Biochemist: The target is a LIM zinc-binding domain-containing protein from Tylenchoidea nematodes, and the binder is a nanobody.

Target sequence: MNFGCAGDPDIKNCAFCGEKVQIADKLMVDREIIHKGCFNCCYCGAKLQAGNAAMEQSFFNRYGPRWYCAGSLGNCALVPVAQKDAKLKERGLNVKKTGKAKK

Starting nanobody: QWQLVESGGGLVQAGGSLRLSCTASGFTFGDLYMGWYRQTAGNEREWVAVIFSDGSTLYADSVKGRFTISRDNAKNTVYLQMNSLKPEDTAVYYCTAIEWITKFRFDLYWGQGTPVTVSS

Predicted structure:
């Protein structure tokens, strides 16, 4: 059994993709742990940075974190919810990656 | 408890003008971003204009110079003045409130829509 020697007990699964996050790839945004490579706009695909990203609250409870461009060049946050949801379905991002909770 | 109520839509000839209004209730209005979106027949809904809580504005390229968004915080109301209307502006126009929960997280709220028809 692991004795807790050099291992990091904080290694967690990415809130976006569901896969294990190694310390070197870890990024924390708005209390969510994700891969650095998973921090992309869910509409246009552009790589995000913390200063110009916004999280769509209406999707959080349904799908987990879904990030969008924000700021002067980042109008993807302003795209209507139905169109953002359709893009999520197209990309296979309209499901939570963590569980089998069904209804 | 919240409401967004649009008014001012209708039928107008090309080159004409309309003013849309949207009254918001159930929000702390002064902190909202407010916006207008539209949906033309057979197309996806698109944003048209946004007015930020500090009064600055942003317009879609297709309406710059013709449409003006403004707000009256005392009346909890946002307006869209639409001038030099074209048949391509025919759409259902939706009022939107953008409420920030944290500096990163936001919700969008939608009115029921007000139809605008611009005849040629």

Where do they meet?

Structural biologist: The nanobody's CDR3 loop lies along target residues Ala54 to Gln57, while its framework faces the target's Asn75, Leu78, Pro80 and Gln83. Numbering runs sequentially along each chain, without an antibody scheme. All structures and outcomes here are computed predictions, not assay results.

Biochemist: How does the nanobody with tyrosine in place of Phe104 compare with the start?

Structural biologist: It is predicted to bind better and becomes the running best. This CDR3 residue keeps its backbone hydrogen bonding to target Met55 and its contacts with Asp30 and Ala50, and now reaches Val29 and Trp67. Binder Thr102 also gains a hydrogen bond to target Asp30, suggesting a snugger loop.

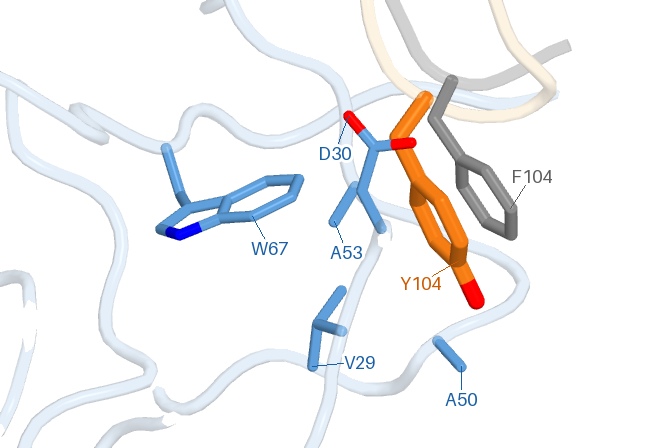
Tyrosine (orange) in place of Phe104 (gray), with target Val29, Asp30, Ala50 and Trp67 (blue). The close-ups each come from a single predicted structure, whose polar contacts are dashed; the text follows the consensus of the predictions, so the two can differ.

Biochemist: Should tryptophan in place of Phe106 raise or lower affinity?

Structural biologist: It is expected to lower it sharply. In CDR3, phenylalanine nestles against target Ala54, Met55, Glu56 and Ala77, its backbone pairing with Met55 and Gln57. The variant cannot be placed reliably, perhaps because the larger ring disrupts that pairing.

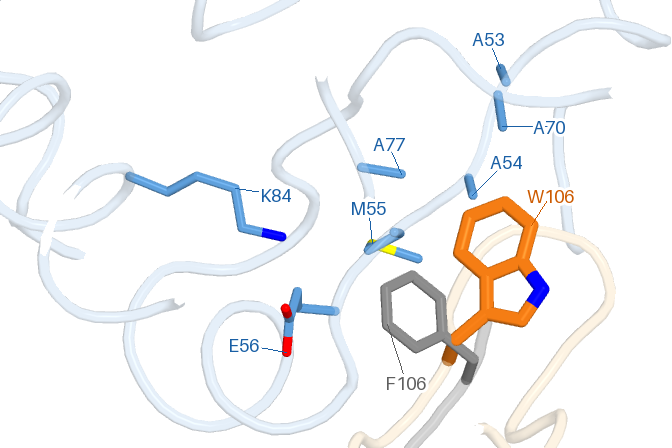
Tryptophan in place of Phe106, overlaid on the earlier pose, with target Ala54, Met55, Glu56 and Ala77.

Biochemist: Is tyrosine in place of Arg105 worth making for tighter binding?

Structural biologist: No, predicted binding is far worse. This CDR3 arginine forms a salt bridge with target Asp30, hydrogen-bonds to Gln57 and rests against Met55 and Phe60. Tyrosine yields no dependable structure; losing charge and flexibility may be why.

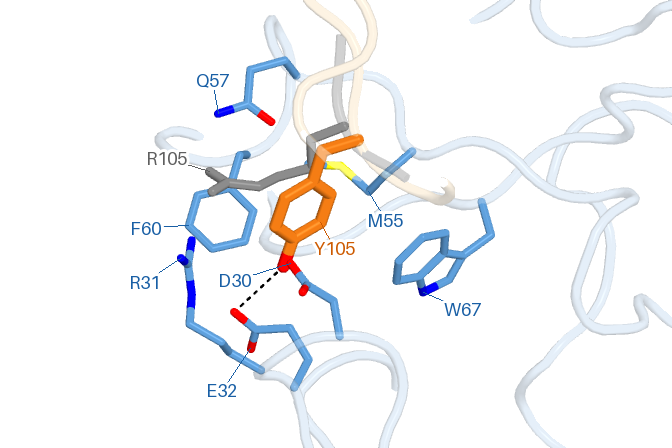
Tyrosine in place of Arg105, with target Asp30, Met55, Gln57 and Phe60.

Biochemist: Does methionine in place of Leu58 compromise recognition?

Structural biologist: Yes, modelled recognition suffers. The CDR2 leucine only grazes target Asn75 and Leu78, whereas methionine leans on Ser72. That shift doesn't explain the loss.

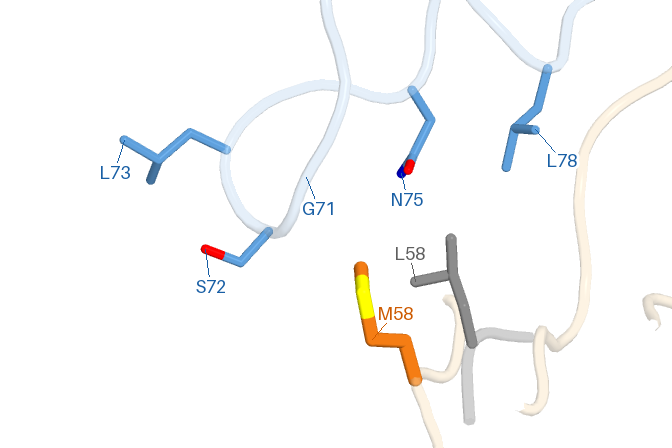
Methionine in place of Leu58, with target Ser72, Asn75 and Leu78.

Biochemist: How does alanine in place of Leu58 compare with the running best?

Structural biologist: Their predicted affinities are close, and leucine stays. Alanine makes no lasting target contact, and binder Tyr104 loses touch with target Ala50. Leucine's glancing contacts apparently contribute little.

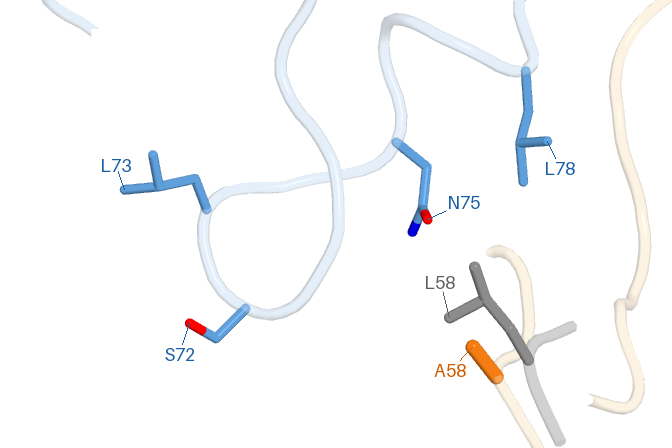
Alanine in place of Leu58, with target Asn75 and Leu78.

Biochemist: Would alanine in place of Leu108 enhance or reduce affinity?

Structural biologist: A large reduction is expected, with no trustworthy binding geometry. Leucine merely brushes target Glu56, so direct contacts don't account for it. It might help hold its own loop, CDR3, in shape.

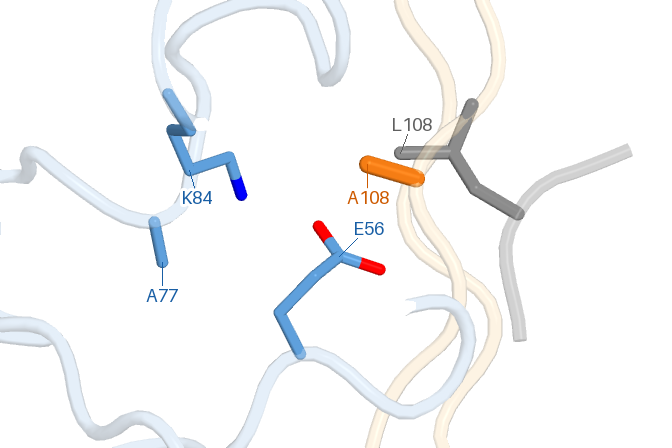
Alanine in place of Leu108, with target Glu56, Ala77 and Lys84.

Biochemist: Is the variant with valine in place of Arg105 worth synthesizing?

Structural biologist: No, it is predicted to bind much more weakly. Its placement is uncertain, but a short hydrophobic side chain could not replace arginine's polar bonds to target Asp30 and Gln57.

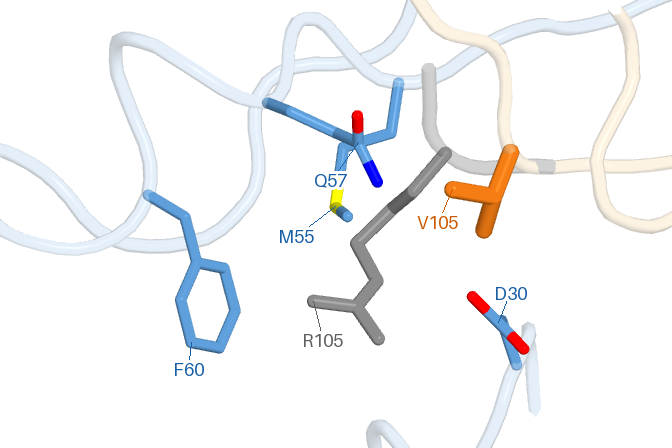
Valine in place of Arg105, with target Asp30 and Gln57.

Biochemist: Do leucines in place of both Tyr104 and Arg105 impair recognition?

Structural biologist: Yes, severely, according to the prediction, and no clear complex emerges. Losing the salt bridge to target Asp30 is a plausible cause, though the mutations' effects cannot be separated.

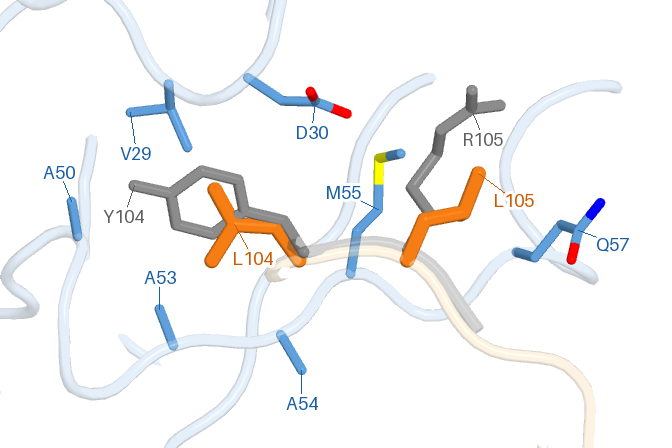
Leucines in place of Tyr104 and Arg105, with target Val29, Asp30 and Met55.

Biochemist: How does threonine in place of Val50, with phenylalanine in place of Tyr104, compare?

Structural biologist: Its computed binding falls short of the running best, and its position on the target is unresolved. Threonine adds polarity where the CDR2 valine touches target Leu78, but phenylalanine already fares worse than tyrosine, so threonine's share is unknown.

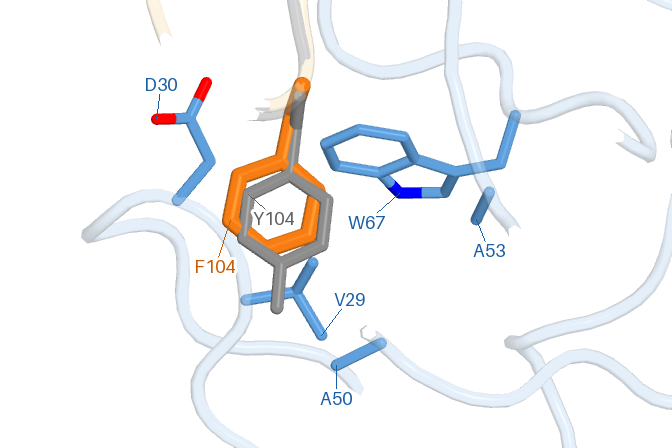
Phenylalanine in place of Tyr104, with target Val29, Asp30 and Trp67.

Biochemist: Should tryptophan in place of Tyr104, with isoleucine in place of Phe106, strengthen or weaken binding?

Structural biologist: The pair is expected to weaken it greatly, and gives no reliable complex. Both original residues pair their backbones with target Met55. A bulkier ring at 104 or a branched side chain at 106 might disturb that arrangement, but either mutation could be responsible.

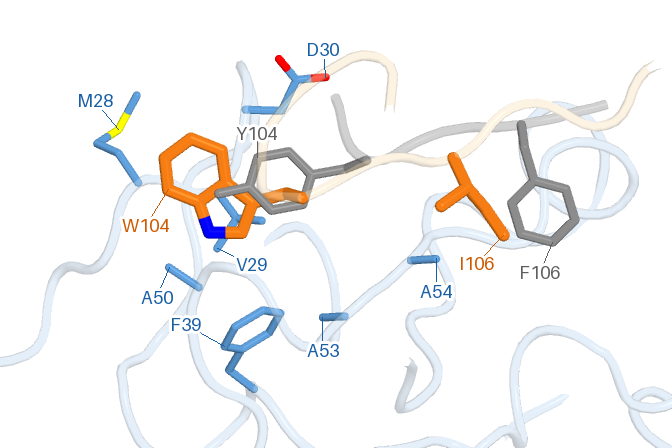
Tryptophan in place of Tyr104 and isoleucine in place of Phe106, with target Val29, Asp30, Ala50 and Ala54.

Biochemist: Is serine in place of Gly30, with lysine in place of Phe52, worth making?

Structural biologist: Yes, predicted binding is far better, and both mutations join the running best. Neither position, in CDR1 and CDR2 respectively, touches the target consistently before or after. Binder Tyr104 trades contact with target Trp67 for Ala53, which hardly explains so large a gain, and neither mutation can be credited alone.

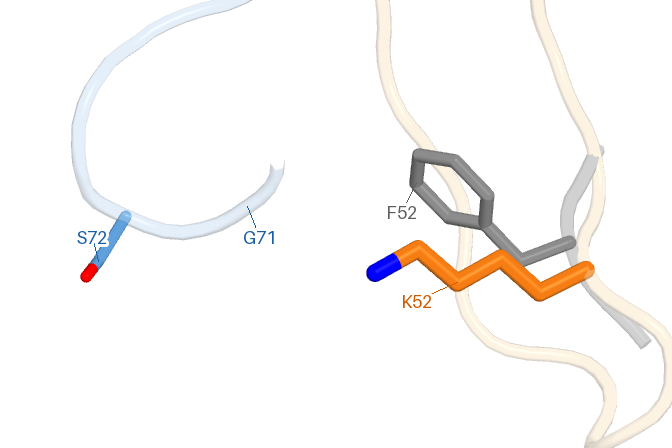
Lysine in place of Phe52, with target Gly71 and Ser72.

Biochemist: Does histidine in place of Arg105 compromise recognition?

Structural biologist: Yes, it is predicted to bind worse. Histidine keeps the contacts with target Met55, Gln57 and Phe60, but the salt bridge to Asp30 becomes a hydrogen bond, suggesting that charge matters. Binder Thr102 and Glu44 also lose their hydrogen bonds to target Asp30 and Gln83, respectively, while binder Arg45 gains contact with target Pro80.

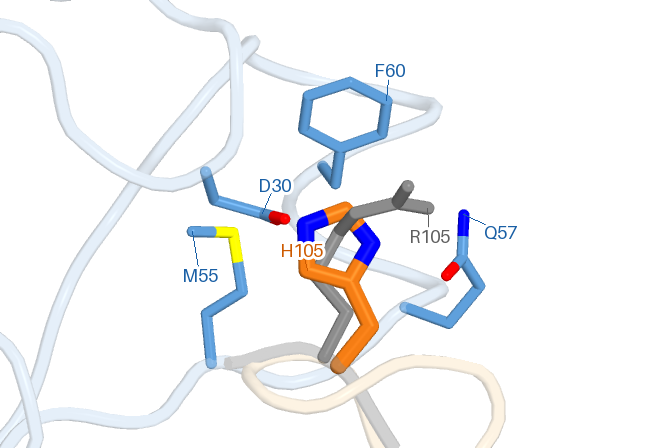
Histidine in place of Arg105, with target Asp30, Met55, Gln57 and Phe60.

Biochemist: How does leucine in place of Val50 compare with the running best?

Structural biologist: It falls short in predicted affinity. Both side chains rest against target Leu78, so the contacts offer no clear explanation. The smaller valine may simply fit better.

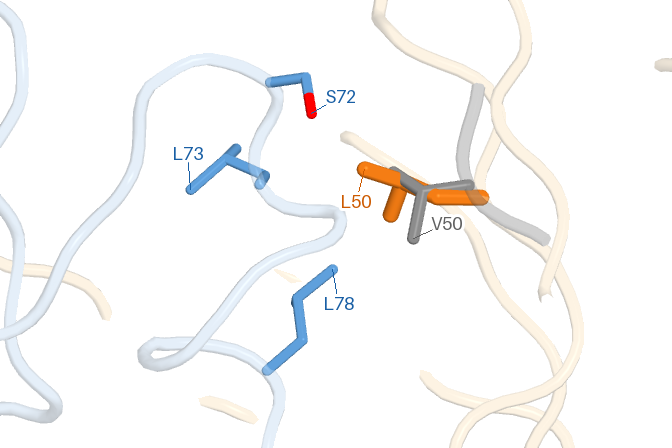
Leucine in place of Val50, with target Ser72, Leu73 and Leu78.

Biochemist: Would asparagine in place of Tyr104 enhance or reduce affinity?

Structural biologist: It is expected to do neither, and tyrosine stays. Asparagine keeps the backbone pairing with target Met55 and the contact with Asp30, loses Val29 and touches Trp67. It hydrogen-bonds to the target backbone at Ala50 and Ala53, where tyrosine uses Gly51. Those polar bonds may make up for the missing ring.

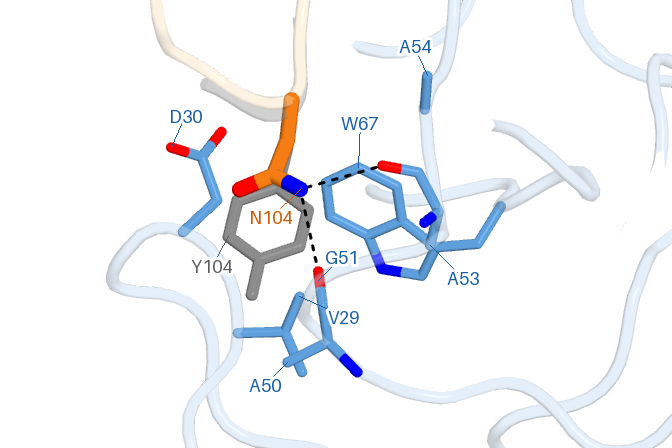
Asparagine in place of Tyr104, with target Asp30, Ala50, Gly51, Ala53 and Trp67.

Biochemist: Is phenylalanine in place of Ile98 worth synthesizing for tighter binding?

Structural biologist: Likely so: it is predicted to bind better and becomes the running best. The CDR3 isoleucine scarcely reaches target Leu78, whereas phenylalanine settles against it, and binder Leu108 now rests on target Glu56. The larger ring plausibly fills a hydrophobic gap.

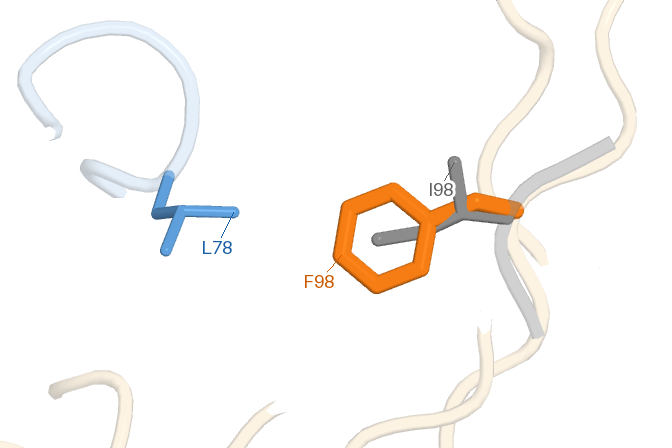
Phenylalanine in place of Ile98, with target Leu78.

Biochemist: Does lysine in place of Phe106 impair recognition?

Structural biologist: Yes, modelled binding is far worse, with no convincing placement. Lysine removes the ring that lies against target Ala54, Met55 and Glu56. Together with the tryptophan result, this suggests that the site suits phenylalanine's size and nonpolar character, despite the nearby negative charge.

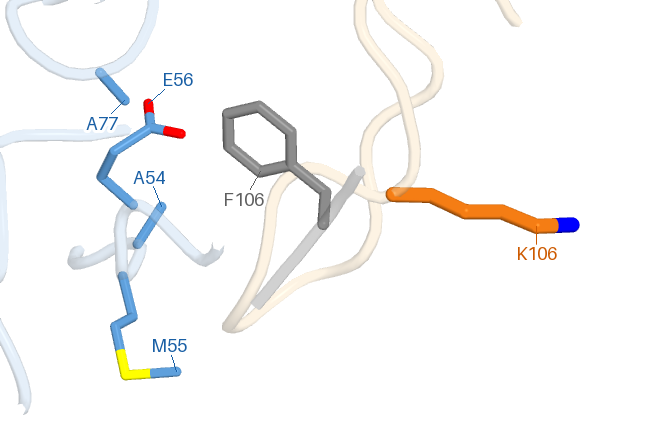
Lysine in place of Phe106, with target Ala54, Met55, Glu56 and Ala77.

Biochemist: Which design ranks highest overall?

Structural biologist: The one carrying Ser30, Lys52, Phe98 and Tyr104. It is predicted to bind far better than the start, with a confidently modelled interface.

Final nanobody: QWQLVESGGGLVQAGGSLRLSCTASGFTFSDLYMGWYRQTAGNEREWVAVIKSDGSTLYADSVKGRFTISRDNAKNTVYLQMNSLKPEDTAVYYCTAFEWITKYRFDLYWGQGTPVTVSS

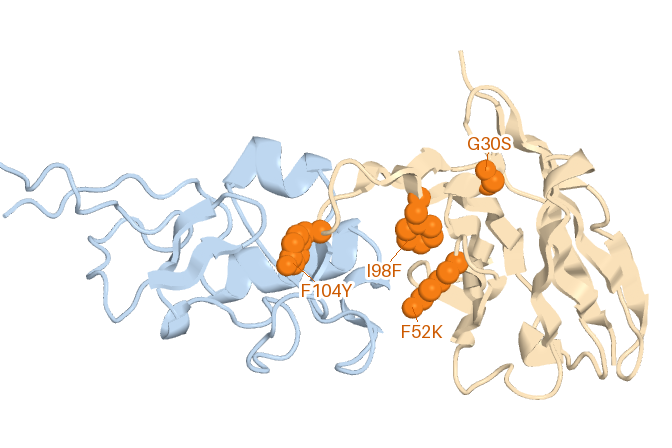
The final complex, with the target pale blue, the binder pale orange and the side chains that differ from the start as orange spheres.

Biochemist: What does this target want from a binder?

Structural biologist: The predictions favor a CDR3 whose backbone pairs with target Met55 and Gln57. Along it, they favor arginine at 105 for the salt bridge to target Asp30, and phenylalanine at 106 against target Ala54 to Glu56. Position 104 accepts tyrosine or asparagine, both able to hydrogen-bond to the target backbone. A second patch, around target Leu78, is covered by the binder's hydrophobic Trp47, Val50 and Phe98, while framework Tyr37, Glu44 and Arg45 extend the interface to target Pro80 and Gln83.

They also favor keeping binder Leu108 and the Ser30 and Lys52 pair, although direct contacts don't explain their value. They argue against losing the charge at 105, putting a larger ring or a lysine at 106, trimming 108 to alanine, or using leucine at 50 or methionine at 58.